# Side-chain requirements of a minibinder for the SEA domain of rat transmembrane protease serine 11G

The binding site on the SEA domain of rat transmembrane protease serine 11G posed a problem of mixed chemistry. Its β-strands displayed aromatic and aliphatic side chains among amides and lysines, with further charges in the adjoining loops. A binder had to cover nonpolar surface while compensating any polar groups that it deprived of water.

Target sequence: KTHYYQASFWIPSIKYSSDLSEEQSKLQINLKQKINNEIDVIFQRSSLKHHYVKSQVVNFRPSNDGVKADILIKFQIPRKNADTLRSEADSILNKKLQSSQSFLKRDISLPYLREMNAAQ

Starting 91-residue minibinder: MSKLVEEFMKEIGELKKKVPKDEKKLKKLVELFGETPEEFEKKLKENVDDLDFVAKAQALMNKLFKVVKVSPERQEKIKDLFFKAVEEANE

Predicted starting complex, target first:
Amino acid sequence: KTHYYQASFWIPSIKYSSDLSEEQSKLQINLKQKINNEIDVIFQRSSLKHHYVKSQVVNFRPSNDGVKADILIKFQIPRKNADTLRSEADSILNKKLQSSQSFLKRDISLPYLREMNAAQ
Amino acid sequence: MSKLVEEFMKEIGELKKKVPKDEKKLKKLVELFGETPEEFEKKLKENVDDLDFVAKAQALMNKLFKVVKVSPERQEKIKDLFFKAVEEANE
Repeated sequence: KTHYYQASFWIPSIKYSSDLSEEQSKLQINLKQKINNEIDVIFQRSSLKHHYVKSQVVNFRPSNDGVKADILIKFQIPRKNADTLRSEADSILNKKLQSSQSFLKRDISLPYLREMNAAQ
Repeated sequence: MSKLVEEFMKEIGELKKKVPKDEKKLKKLVELFGETPEEFEKKLKENVDDLDFVAKAQALMNKLFKVVKVSPERQEKIKDLFFKAVEEANE
């Protein structure tokens, strides 16, 4: 069954510009490709490799130091395994992106408070 | 018809009313969700497995939230409705 995982990342090495929000700009296309390739490598080398399908950048947002990217990741996983998918994907991303040198960092400013409200 | 779809489309309709007049392209793009909850439910069931469709829908919501200046709490409510409707259609 198809499952979507929402993730957000911070990219301190890229300065936000109007070109980045412009659909089909060379900057947008190249950055999307780089992000997709990195997410591919991370999941294809993980415990979720047989379930990972692909990722797609939803949008970019400005940040004081860099750019933030919202990303949607598609998995195909048996229904009985779906309950642990989120925690597994979070763990994989957190471990892979711990380095201060990584291109992508987890965006921890995102809305865990909002998720707590949805769980109630 | 899904109550999640009804509530989602009600929320989108309220936000569409608040889009500034000079954002005519955004108003027209919101029509991607369809004009009625029934239309959106059909689109969703036909496209739930298409990452491009789901990502475009999320991008449109995010742009709408930015233009209308929707609170973070309401943004999460509307996104939750959408993704729960996606899960329901995927069953």

All structures and binding effects described here were predicted by computation, and none was measured experimentally. Each variant was made from, and compared with, the best binder up to that point, termed the working design. Residues belong to the binder unless assigned to the target.

## Asparagine in place of Asp49

Asparagine at this loop position greatly reduced predicted binding. It kept the aspartate's hydrogen bonds to target Thr2 and Lys74 but lost the salt bridge to that lysine, and the binder shifted. Because the two side chains are nearly the same size, the missing charge was the likely cause. Asp49 was retained.

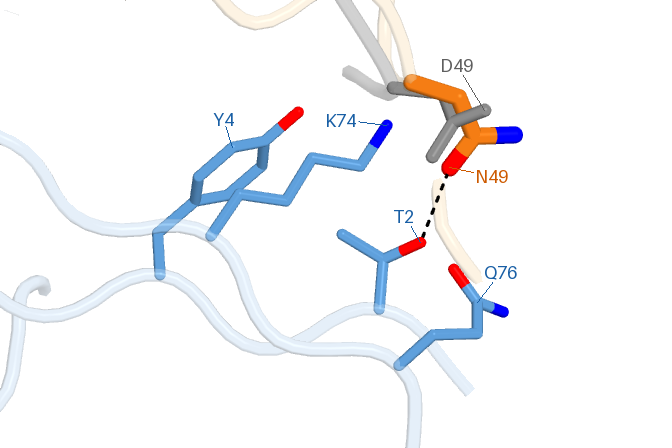
Asparagine (orange) in place of Asp49 (gray), with target Thr2, Tyr4, Lys74 and Gln76 in blue. In every panel, a dashed line is a polar contact in that particular model; the description keeps to bonds found in a majority of the models.

## Alanine in place of Val48 and glutamate in place of Phe83

Together, these mutations improved predicted binding, and the variant became the working design. Loop residue 48 kept its backbone hydrogen bond to target Tyr4. In helix 5, Phe83 had rested against target Gln6 and Leu72. In a shifted pose, Glu83 formed a salt bridge with target Arg114, hydrogen-bonded to target Gln6 and the Asn117 backbone, and lay against target Met116. These polar partners plausibly suited an acid better than a ring, although the pair alone could not apportion credit.

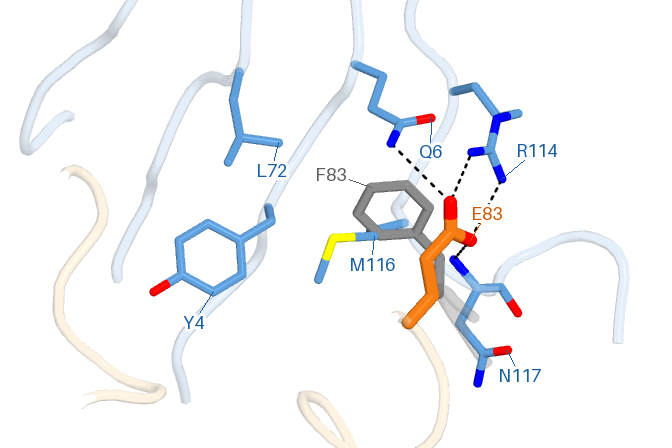
Glutamate in place of Phe83, with target Gln6, Leu72, Arg114, Met116 and Asn117.

## Lysine in place of Glu35 and methionine in place of Gln58

Predicted binding was essentially unchanged by this pair, which was not kept. Loop position 35 had no persistent target contact with either charge. In helix 4, Met58 touched target Gln6 as well as Leu72, the glutamine's partner, but hydrogen bonds to target Asn59 and Asn117 disappeared elsewhere, perhaps offsetting the extra packing.

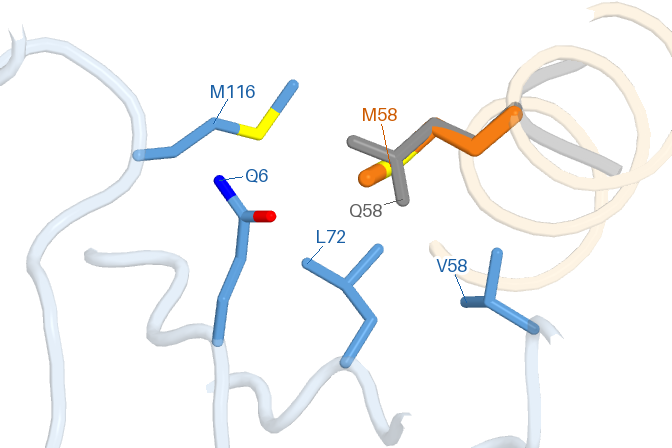
Methionine in place of Gln58, with target Gln6, Val58, Leu72 and Met116.

## Lysine in place of Glu83

This charge reversal in helix 5 was predicted to destabilize the complex. Lys83 still touched target Met116 and paired with target Glu115, but gave up the glutamate's links to target Arg114, Gln6 and Asn117. The new salt bridge apparently could not replace that network, and Glu83 stayed.

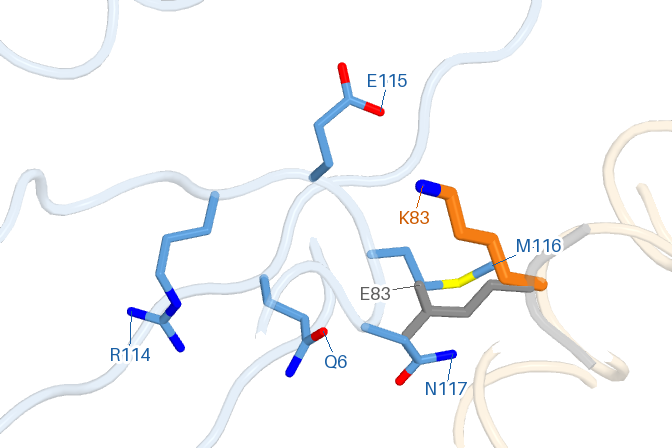
Lysine in place of Glu83, with target Gln6, Arg114, Glu115, Met116 and Asn117.

## Leucine in place of Val19 and proline in place of Leu51

The predicted effect was strongly negative, and both mutations were discarded. Loop residue Val19 had made no lasting target contact, whereas Leu51 in helix 4 had nestled among target Tyr4, Lys54, Ser55, Gln56, Leu72 and Lys74. The variant could not be placed reliably on the target. Proline restricts the backbone and lacks an amide hydrogen, making it the likelier cause, but it was not tested alone.

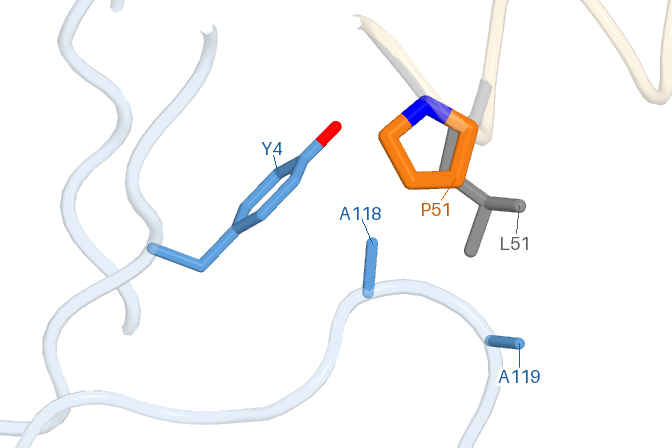
Proline in place of Leu51, with the previous binder superimposed on the new pose and target Tyr4, Ala118 and Ala119 drawn.

## Valine in place of Ala48

Restoring valine to this loop left predicted binding about the same, so Ala48 remained. Both residues bonded to target Tyr4 through their backbone, which probably explained the tolerance. By implication, the earlier paired improvement came mainly from Glu83.

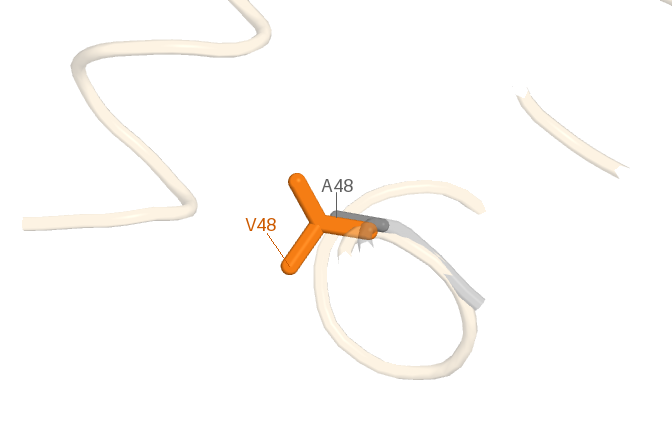
Valine in place of Ala48, with no target residue near enough to be drawn.

## Glutamine in place of Ala55

Glutamine at this helix 4 position sharply reduced predicted binding and was rejected. Ala55 had sat directly against target Gln56. The variant had no trustworthy pose from which to read new contacts, but a long polar side chain may not have fitted where a methyl group had allowed close approach.

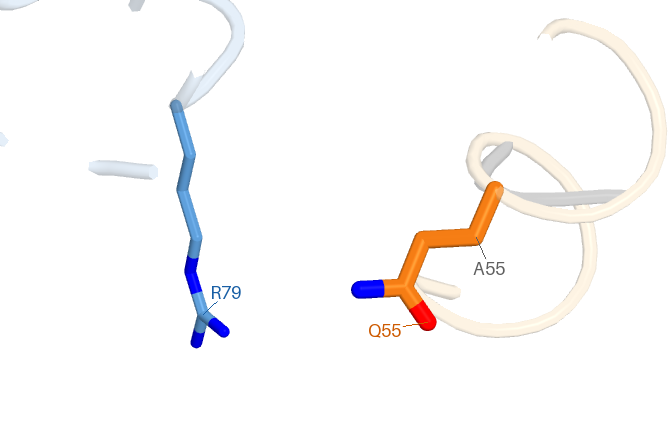
Glutamine in place of Ala55, with the previous binder overlaid on the new pose and target Arg79 drawn.

## Serine in place of Ala59

Serine, one turn further along helix 4, slightly improved predicted binding and entered the working design. It preserved the alanine's contact with target Val58 and added a hydrogen bond to that residue's backbone, while Lys63 gained one to the backbone of target Ser21. The hydroxyl seemed to supply a polar contact at little cost in bulk.

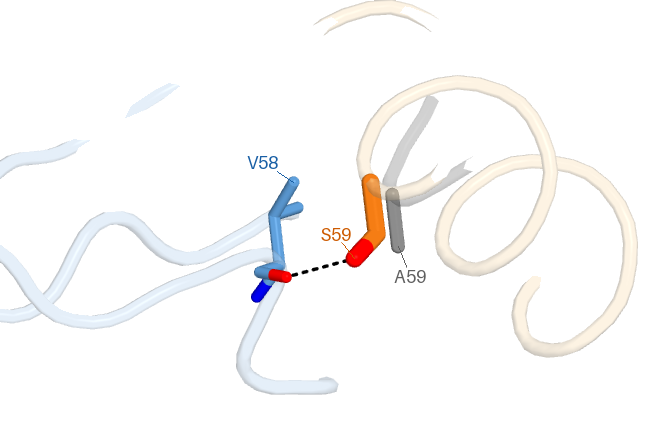
Serine in place of Ala59, beside target Val58.

## Valine in place of Ala55 and arginine in place of Gln58

These helix 4 mutations had a negative predicted effect and were dropped. Val55 reached beyond target Gln56 to target Val58 and Leu72, and Arg58 hydrogen-bonded to target Gln6, which Gln58 had only grazed. However, Asp52 lost its bonds to target Lys54 and Gln56, and Val54 parted from target Leu72. Added bulk at either position may have displaced neighbouring contacts.

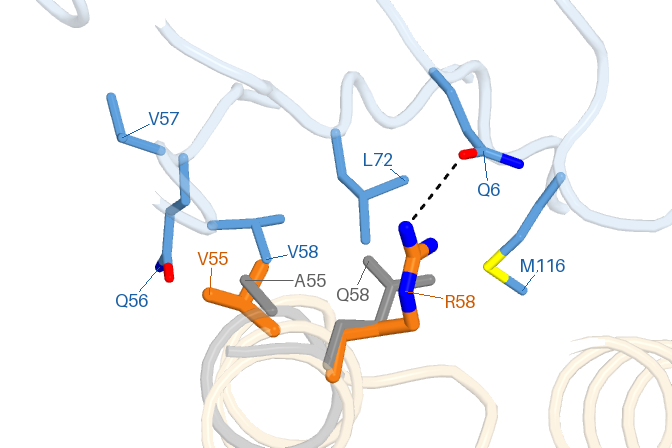
Valine in place of Ala55 and arginine in place of Gln58, with target Gln6, Gln56, Val58 and Leu72.

## Methionine in place of Ser59

With methionine here, predicted binding was effectively unchanged, and Ser59 was kept. The serine's hydrogen bond to target Val58 was lost, but Met59 still lay against that residue and extended to target Lys32. Wider packing apparently compensated for the polar contact.

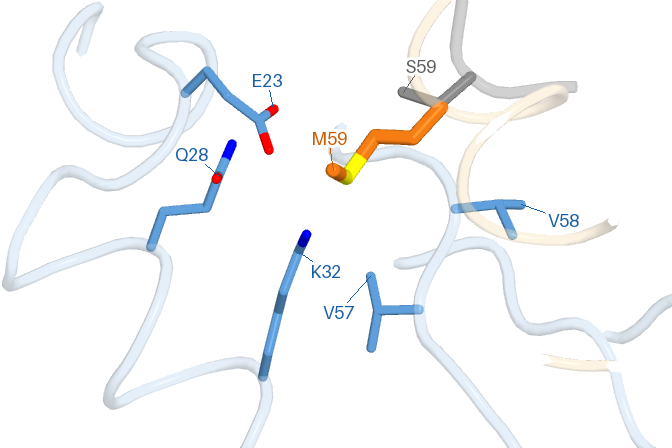
Methionine in place of Ser59, with target Glu23, Gln28, Lys32, Val57 and Val58.

## Tyrosine in place of Asp49 and leucine in place of Glu83

Replacing both acids was predicted to destabilize the complex severely, and neither mutation was adopted. The binder shifted, and Tyr49 retained only its backbone hydrogen bond to target Lys74. Leu83 merely brushed the target, losing the glutamate's contacts with target Gln6, Arg114 and Met116. The loss of both salt bridges was a probable cause, consistent with the single mutations at these positions.

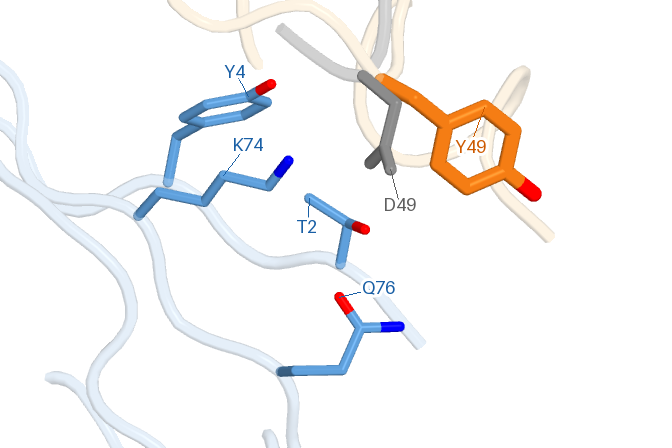
Tyrosine in place of Asp49, with target Thr2, Tyr4, Lys74 and Gln76.

## Glutamine in place of Val54 and leucine in place of Lys84

Predicted binding was greatly reduced, and the pair was set aside. Val54 in helix 4 had contacted target Tyr4, Leu72 and Met116, whereas Gln54 reached only the tyrosine. Position 84 in helix 5 scarcely met target Asn117 before or after. An amide on a hydrophobic patch was therefore the more plausible cause, though its effect was not isolated.

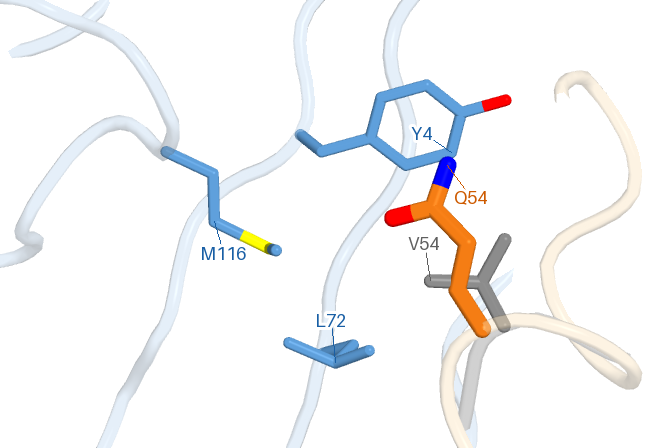
Glutamine in place of Val54, with target Tyr4, Leu72 and Met116.

## Glutamate in place of Leu29 and valine in place of Leu51

This pair was predicted to stabilize the complex and was carried forward. In helix 2, Leu29 had touched target Glu23, and Glu29 now put a like charge beside it. Val51 kept the leucine's contacts with target Tyr4, Lys54, Leu72 and Lys74, but not Ser55 or Gln56. Neither local change explained the gain. Elsewhere, the Asp50 backbone bonded to target Tyr4 and Ala55 reached target Leu72, suggesting that helix 4 and its preceding loop had settled more closely.

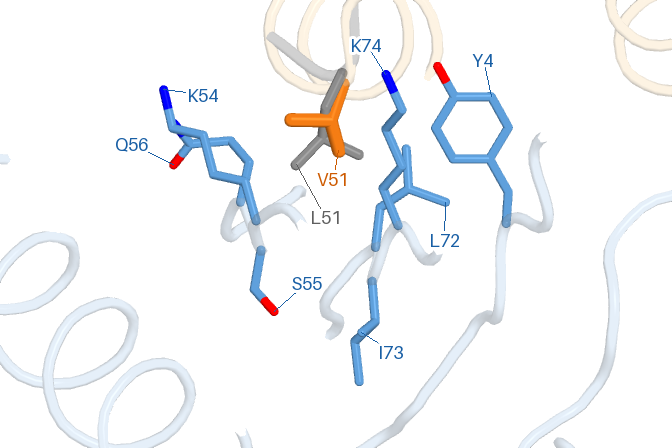
Valine in place of Leu51, with target Tyr4, Lys54, Ser55, Gln56, Leu72 and Lys74.

## Arginine in place of Glu29

Arginine at this helix 2 position had no appreciable predicted effect and was not retained. It replaced the like-charge contact with a salt bridge to target Glu23, but Lys56 and Lys63 lost their own bridges to that residue. The target acid appeared simply to have exchanged partners.

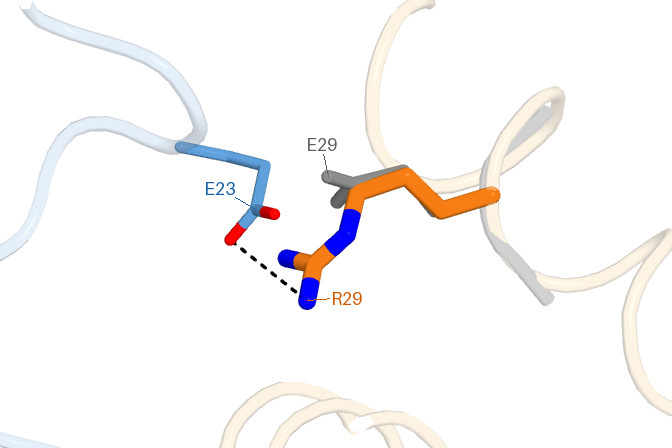
Arginine in place of Glu29, beside target Glu23.

## Valine in place of Ala48 and alanine in place of Ser59

These two reversions reduced predicted binding, leaving the working design as it was. Val48 kept its backbone bond to target Tyr4, although Asp49 and Asp50 lost theirs. Ala59 touched target Val58 without the serine's hydrogen bond. The earlier single mutations pointed to position 59, but its effect had been slight, so a contribution from the loop remained possible.

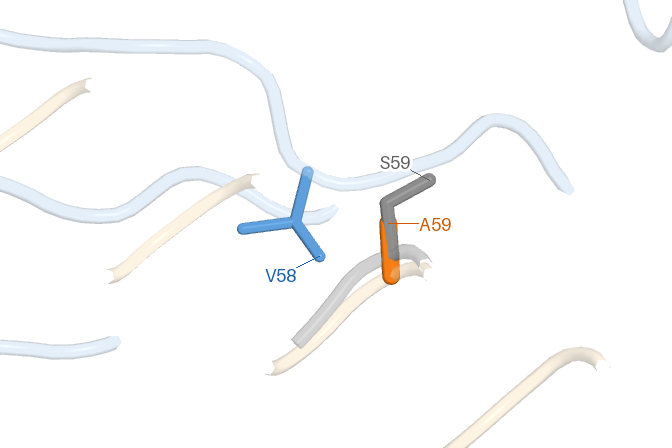
Alanine in place of Ser59, beside target Val58.

## The final design and the requirements of the site

The best design carried glutamate in place of Leu29, alanine in place of Val48, valine in place of Leu51, serine in place of Ala59 and glutamate in place of Phe83. Its predicted binding was greatly improved over the start, and its interface was modelled with confidence.

Final sequence: MSKLVEEFMKEIGELKKKVPKDEKKLKKEVELFGETPEEFEKKLKENADDVDFVAKAQSLMNKLFKVVKVSPERQEKIKDLFEKAVEEANE

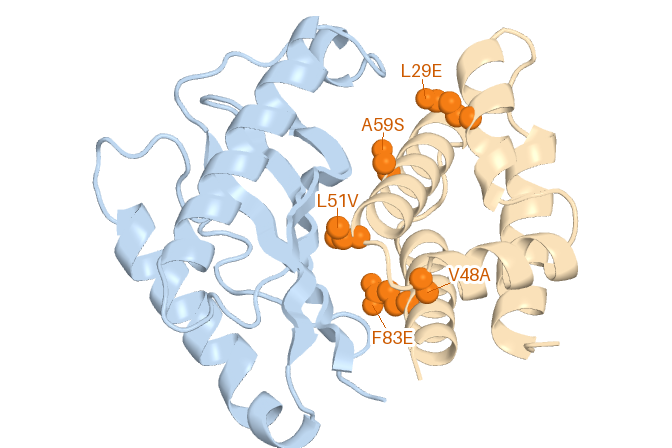
The final complex, with the target pale blue, the binder pale orange and the side chains that differ from the start as orange spheres.

The predictions favored compact nonpolar side chains on helix 4, with Val51, Val54 and Ala55 covering the patch formed by target Tyr4, Leu72 and Met116. Alongside, the backbone of loop residues 48 to 50 bonded to target Tyr4. Acids were preferred at position 83, opposite target Arg114, and at position 49, near target Lys74, although Asp49 showed only backbone bonds in the final model. Serine was slightly preferred to alanine at position 59, with methionine comparable to serine, while position 29 accepted either charge.

The predictions argued against neutralizing Asp49, reversing the charge of Glu83 or placing a long polar residue at position 55. On the weaker evidence of paired mutations, they also disfavored proline at 51, an amide at 54, and added bulk at 55 and 58 together.